Designing a nanobody against primosomal replication protein N

A helix-borne tyrosine is the landmark of this site on primosomal replication protein N from Ferrimonas. Around it, helical and strand residues form a surface that mixes nonpolar and acidic side chains.

Target sequence: MSSVNRLVLTGTVPRAPKTLTGINGVPHSYFLLEHRSMQMEAGHKRPVYCKIQVVLSGHDTQPLLRYLELGCNITVAGFVGWQQGRDGQSKLVLHADTIEPIC

Starting binder, a 119-residue nanobody: EVQLVESGGGLVQAGGSLRLSCAASGFNVKFANMGWYRQAPGKQRVVVASIMGDGRTNYPDSVKGRFTISRDNAKNTVYLQMNSLKPEDTAVYYCAKLSLRSLHGVLHWGQGTQVTVSS

Co-folded model of the target and the binder:
């Protein structure tokens, strides 16, 4: 059985994405995805809140950024990995291969 | 659930034309990268057209100028117009939803539609 690394999460984007260009000219756009839901855990409903950093990488993702500013919920899917930031802090990043605005 | 359903395949004489359709459900083609692939008997499945979310298209030299990928976002459908068909175009043609991360390949395949070009 091969390893699976896939996260699907629906949320909102509270701040405009920021784009950085890599050394090979590839743009990487970063944003937070803010999620709220009610989940069943050990027989009980609980409110769940989380934020995850999402990256959209590549030239063909750049036109999609305009849909992130429409005030809609979006669903993002991709794989997760640790990334060390400029300040040395590690964070979990969702590397998107799919986005779907829900409006 | 993502589904891709191809149609429009069939038998056509060399020099003729066909238009393939790929009806998508479970996602909006507007926000996706999409492609058409083909597989001839005994061969690997290879790309013959792609269209990015921003509308950019790409074709291998073997079909460039003869094949055109397009989409209709209102119908959530992707098309492949195939002109000046040759017997070597005979294959099963597959619609594919591609990763936004272009190096990560195909996320979903359709069932395929047979295209046969007679001489």
């Amino acid at each position: 059985m091969s390893s699976v690394n896939r996260l699907v999460l629906t949320g909102t984007v509270p701040r405009a994405p920021k784009t950085l260009t890599g050394i090979n000219g590839v743009p990487h756009s970063y944003f937070l995805l803010e999620h709220r839901s009610m989940q069943m855990e050990a027989g009980h409903k609980r409110p769940v809140y989380c934020k995850i950093q999402v990256v959209l990488s590549g030239h063909d993702t750049q036109p999609l950024l305009r849909y992130l500013e429409l005030g809609c919920n979006i669903t993002v899917a991709g794989f997760v990995g640790w990334q060390q930031g400029r300040d040395g802090q590690s964070k979990l990043v969702l590397h998107a291969d799919t986005i779907e605005p829900i409006c | 659930e993502v589904q891709l359903v191809e149609s429009g395949g069939g038998l056509v004489q060399a020099g003729g034309s066909l238009r393939l359709s790929c009806a998508a459900s479970g996602f909006n083609v507007k926000f996706a990268n999409m492609g058409w692939y083909r597989q001839a008997p005994g061969k690997q499945r290879v790309v013959v057209a792609s269209i990015m979310g921003d509308g950019r298209t790409n074709y291998p030299d073997s079909v460039k100028g003869r094949f055109t990928i397009s989409r209709d976002n209102a119908k959530n459908t992707v098309y492949l117009q195939m002109n000046s068909l040759k017997p070597e175009d005979t294959a099963v043609y597959y619609c594919a939803k591609l990763s936004l991360r272009s190096l990560h390949g195909v996320l979903h395949w359709g069932q395929g539609t047979q295209v046969t070009v007679s001489s």

Numbering is sequential along each chain and follows no antibody scheme. All structures and binding outcomes here are computed rather than measured.

At the start, the binder's CDR1 loop rests K30 and F31 against that tyrosine, target Y67, while binder N28 hydrogen-bonds to target E100. Binder N33 and M52 meet target D60, and binder D54 touches target P63. CDR3 brings L100, R101 and L107 to the strand around target D97. Each candidate is compared with the baseline, the best design so far.

1. Is the binder substitution L107Y an improvement on the baseline? Prediction: No, a step backward. In CDR3, L107 rests against target D97, whereas the tyrosine candidate cannot be placed reliably on the target. The larger, stiffer ring may fit poorly beside the strand.

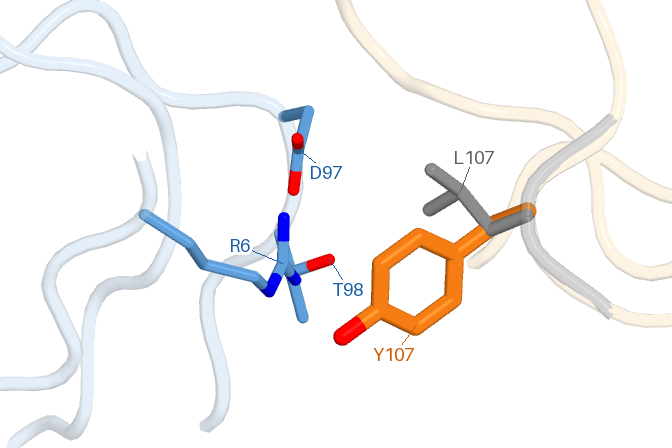
L107Y on the baseline pose, with the old side chain gray, the new one orange and target R6, D97 and T98 blue. Dashes in these pictures mark polar contacts in a single prediction; the text counts only contacts that most of the models share.

2. Does F27N make a stronger binder than the baseline, or a weaker one? Prediction: A weaker one. Binder F27 only grazes target E100, yet its replacement leaves the binding geometry uncertain. So small a contact explains little; the phenyl ring may instead support the shape of CDR1.

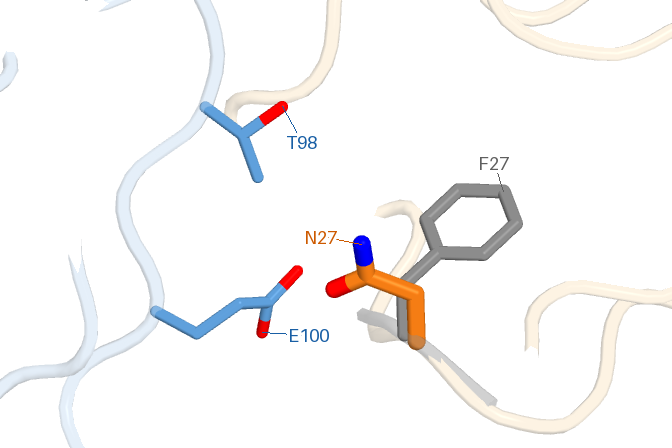
F27N on the baseline pose, with target T98 and E100.

3. Is F31M a help, a hindrance or neither for binding? Prediction: A hindrance. Binder F31 lies against target Y67 and P101, and no dependable complex emerges with methionine. A flexible chain, though nonpolar, probably matches those two rings less well than a flat aromatic face.

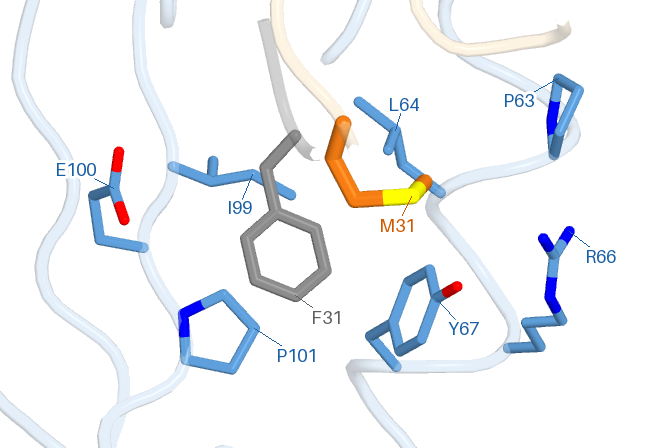
F31M on the baseline pose, with target L64, Y67 and P101.

4. Does L100Y leave the nanobody binding better or worse? Prediction: Worse. Binder L100 nestles against target L64, D97 and T98, and its backbone hydrogen-bonds to that of D97. The candidate has no clear placement, perhaps because tyrosine's bulk holds the two backbones apart.

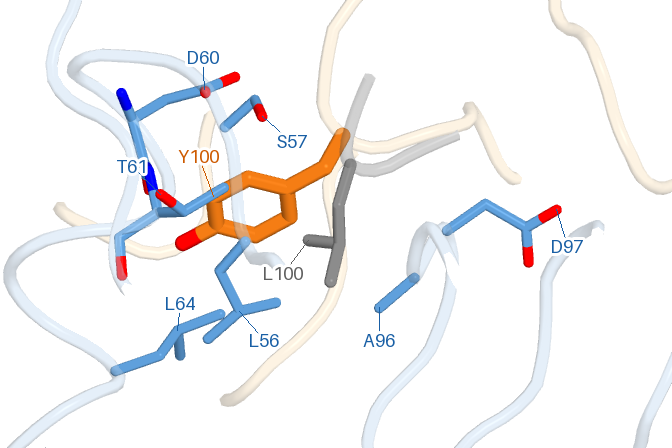
L100Y on the baseline pose, with target L56, T61, L64 and D97.

5. How does G53V affect the bound state? Prediction: It is greatly stabilised. Glycine at this CDR2 position makes no lasting contact, while valine reaches target L64 and plausibly covers exposed nonpolar surface. Binder N28 gains packing against target E100, as does binder D54 against target D60, and binder K30 trades packing for a hydrogen bond with target Y67. G53V joins the baseline.

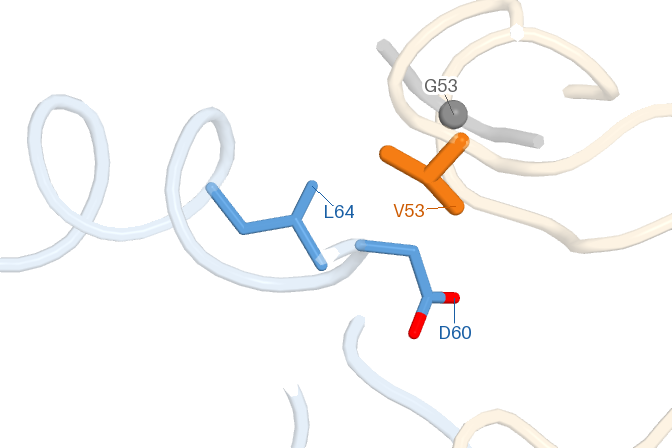
G53V with target D60 and L64.

6. Does L98K improve on the baseline? Prediction: No, it sets binding back. In CDR3, binder L98 just brushes target D97. Lysine finds no steady partner despite that nearby acid, and binder N28 loses its packing against target E100. The cost may be indirect, through the way the loops sit.

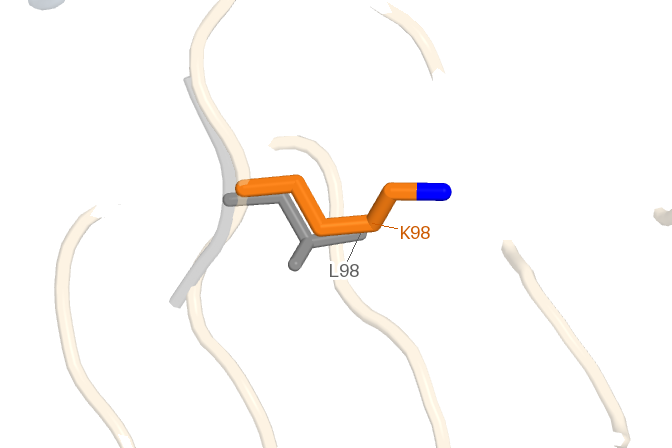
L98K, with no target residue near enough to be drawn.

7. With V53 in place, is the L100Y candidate a stronger or a weaker binder? Prediction: A far weaker one. Binder L100 now touches target T61 and I99 as well as L64, D97 and T98, and keeps its backbone bond. Tyrosine again yields no trustworthy arrangement, suggesting a space too snug for its ring.

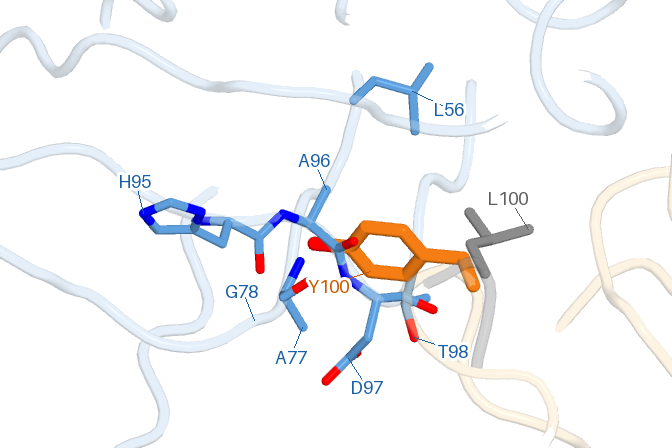
L100Y on the baseline pose, with target L56, H95, D97 and T98.

8. What is the verdict on G105E: help, hindrance or neither? Prediction: A help. Binder G105, in CDR3, has no persistent target contact, and glutamate puts a negative charge near target D97. That would normally repel, so the contacts do not explain the gain. G105E is carried forward with G53V.

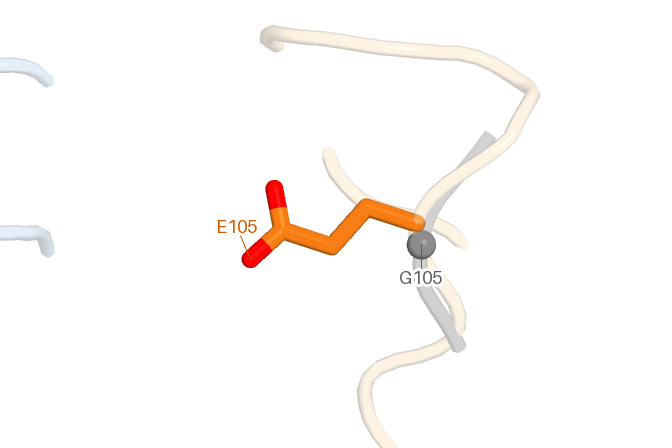
G105E, with no target residue near enough to be drawn.

9. Is binding better or worse with F31Y? Prediction: Worse. Both rings contact target L64, Y67 and P101, so the partners alone give no reason. The added hydroxyl may be costly to take out of water in this largely nonpolar patch.

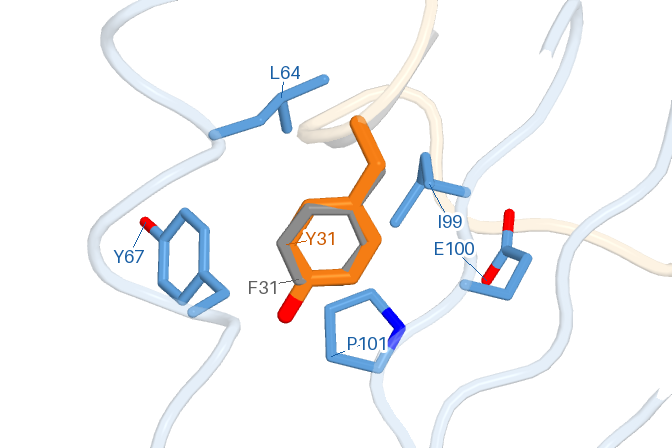
F31Y with target L64, Y67 and P101.

10. What does F31R do to the bound state? Prediction: It strongly destabilises it. The phenyl ring that covers target L64, Y67 and P101 gives way to a long, charged chain, and the modelled complex becomes unreliable. This patch seems poorly suited to burying a charge.

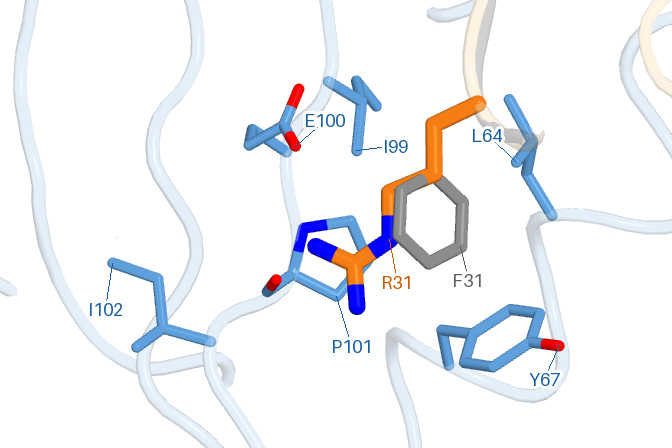
F31R on the baseline pose, with target L64, Y67, E100 and P101.

11. Is K30W an advance on the baseline? Prediction: No, a large step backward. Binder K30 hydrogen-bonds to target Y67, while the tryptophan candidate has no well-defined position on the target. A rigid double ring probably cannot reproduce the reach of lysine's polar tip, and may crowd the tyrosine.

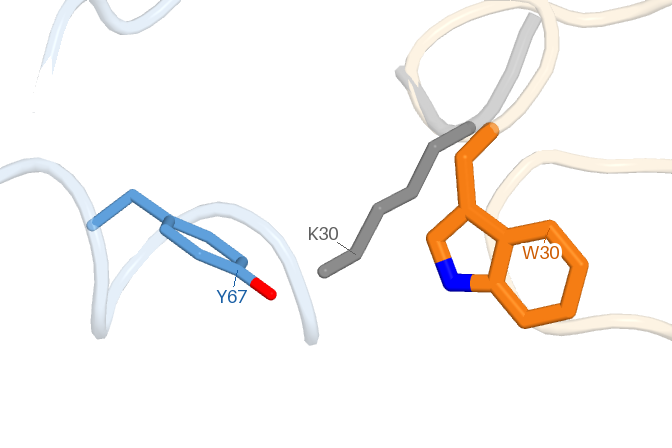
K30W on the baseline pose, with target Y67.

12. Which describes the V53Y candidate, a stronger binder or a weaker one? Prediction: A much weaker one. Binder V53 fits against target L64, but with tyrosine no convincing complex is found. The gap between CDR2 and the target helix likely has too little room for so large a group.

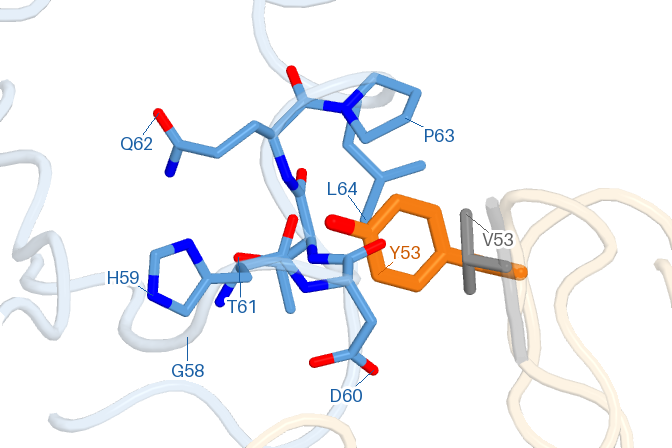
V53Y on the baseline pose, with target D60, T61, P63 and L64.

13. Does L100N help binding, hinder it or do neither? Prediction: It hinders it severely. In this baseline, binder L100 contacts target L56, T61, L64, D97, T98 and I99. Asparagine could in principle keep the backbone bond to D97, yet its candidate cannot be positioned with confidence. Since asparagine is similar in size but polar, leucine's nonpolar character appears to matter along with its fit.

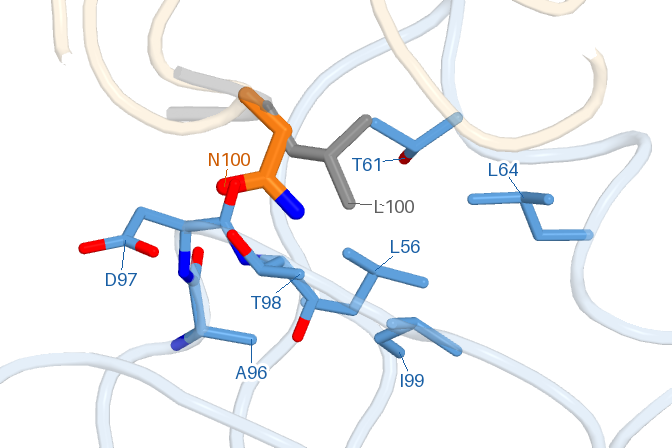
L100N on the baseline pose, with target L56, T61, L64, D97, T98 and I99.

14. Does the nanobody bind better or worse with R56F? Prediction: Far worse. Binder R56, in CDR2, makes only glancing contact with target D60, but phenylalanine leaves the binding mode unresolved. Losing a longer-range attraction between arginine and that acid is a possible cause.

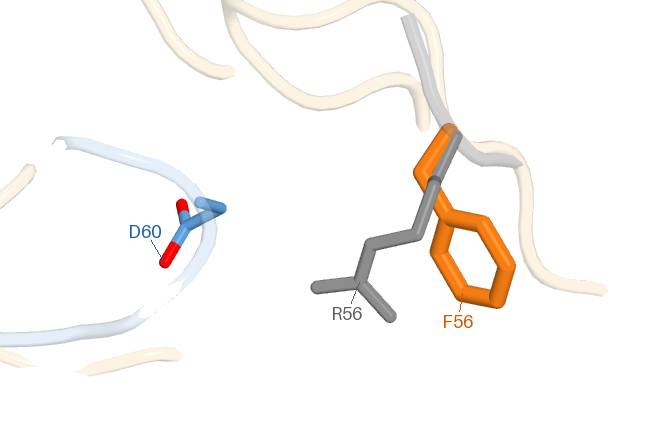
R56F on the baseline pose, with target D60.

15. How does the bound state respond to F31S? Prediction: It is greatly destabilised. Serine forms a hydrogen bond to target E100 but gives up the ring's packing against target L64, Y67 and P101. The polar link apparently cannot repay the loss of that nonpolar cover.

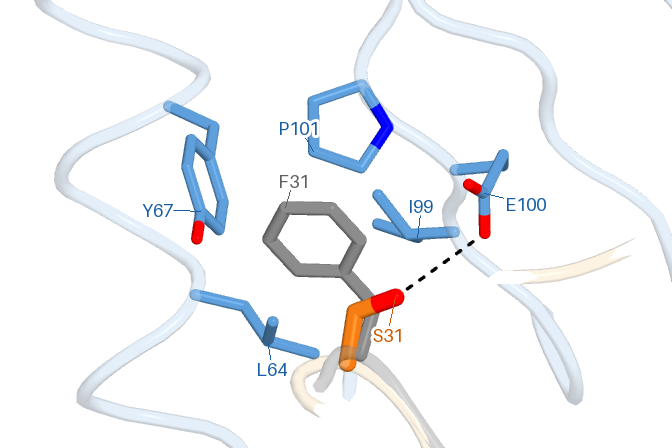
F31S with target L64, Y67, E100 and P101.

16. Is D54S an improvement on the baseline? Prediction: Yes, an improvement. Binder D54 sits against target D60 and P63, placing two acids together. Serine keeps both contacts and hydrogen-bonds to D60, which also gains a salt bridge with binder R56. Relief of repulsion and these new bonds plausibly outweigh the losses: binder N33's hydrogen bond to target D60, and binder L100's contacts with target L56 and T61. D54S joins the baseline.

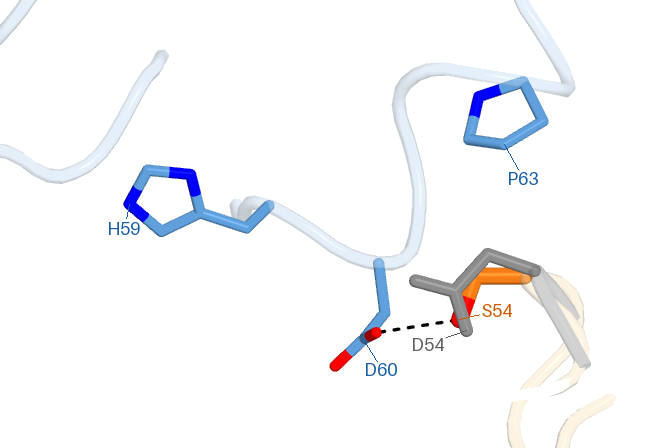
D54S with target H59, D60 and P63.

17. Does V53H give a stronger binder or a weaker one? Prediction: A weaker one. Histidine keeps valine's contact with target L64, adds target D60 and P63, and hydrogen-bonds to the D60 backbone. However, binder S54 loses its bond and packing with D60, and binder K30 loses its bond to target Y67. The larger ring seems to gain contacts at the expense of other residues.

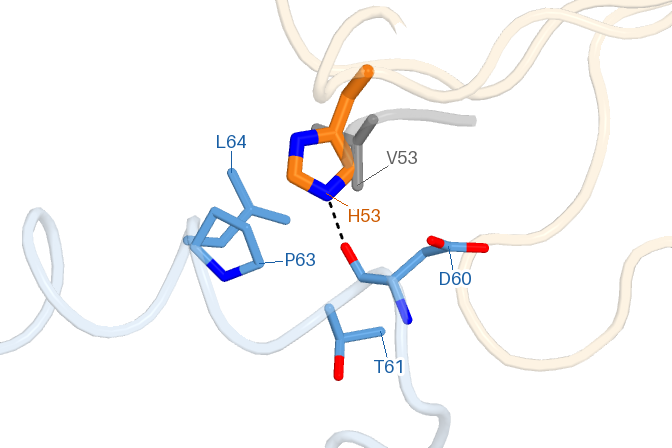
V53H with target D60, T61, P63 and L64.

18. Is V53A a help, a hindrance or neither? Prediction: Neither, really. Alanine still reaches target L64, although binder F31 no longer does. A methyl group appears to be enough here, but with no clear gain the baseline keeps valine.

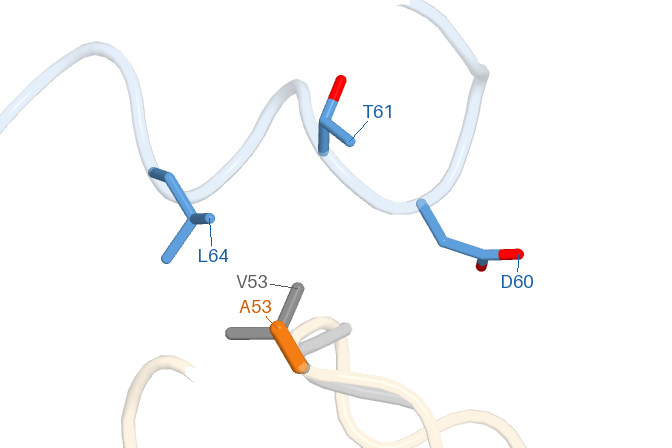
V53A with target D60, T61 and L64.

19. Does F31I leave binding better or worse? Prediction: Worse. Isoleucine retains the contacts with target L64, Y67 and P101 and adds target E100, while binder K30 loses its hydrogen bond to Y67. A branched chain probably fits this patch less well than a flat ring.

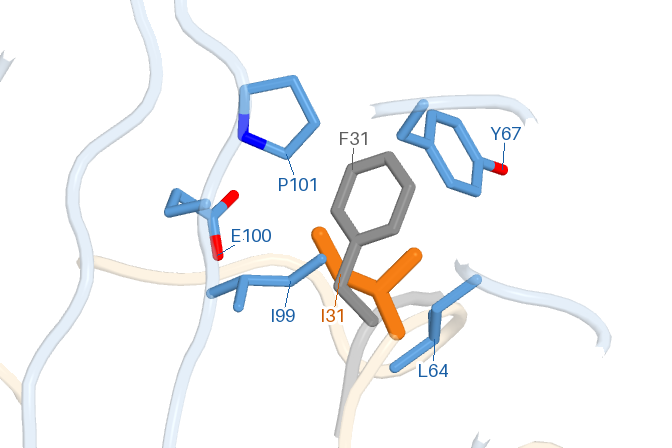
F31I with target L64, Y67, E100 and P101.

The best design overall is G53V+D54S+G105E. It is predicted to bind far better than the start, with a confidently modelled interface.

Final sequence: EVQLVESGGGLVQAGGSLRLSCAASGFNVKFANMGWYRQAPGKQRVVVASIMVSGRTNYPDSVKGRFTISRDNAKNTVYLQMNSLKPEDTAVYYCAKLSLRSLHEVLHWGQGTQVTVSS

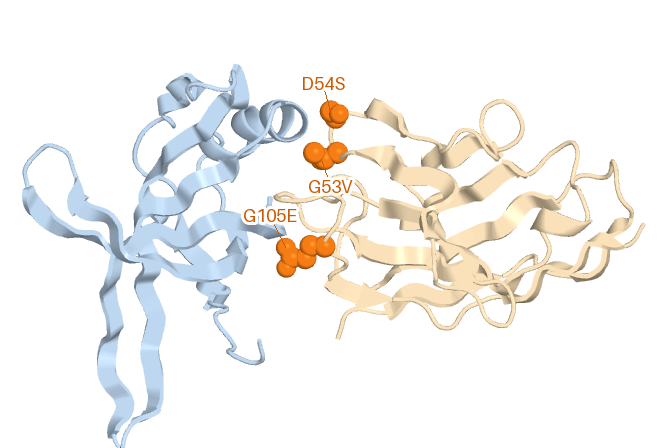
The whole final complex, with the target pale blue, the binder pale orange and the side chains that differ from the start as orange spheres.

The predictions favor a binder with closely fitted nonpolar side chains around target L64. At binder position 31, phenylalanine covers that leucine along with target Y67 and P101; methionine, isoleucine and tyrosine fall short, and arginine and serine fall far short. Binder position 100 favors leucine over bulky tyrosine or polar asparagine, with its backbone paired to target D97. Binder position 53 favors a small nonpolar group, valine or alanine, over glycine or the rings of histidine and tyrosine.

Around this core, the predictions favor neutral serine at binder position 54 and arginine at 56, both facing target D60, and lysine at binder position 30 beside target Y67. Binder N28 bonds to target E100, and binder R101 lies along target F79, H95 and A96 and forms a salt bridge with D97, though no candidate tests either position. Glutamate is favored at binder position 105 for reasons the contacts leave open. The choices to avoid in the binder are an acid at 54, bulky aromatics at 30, 56 or 107, and polar replacements for F27 or L98, even though those two hardly touch the target.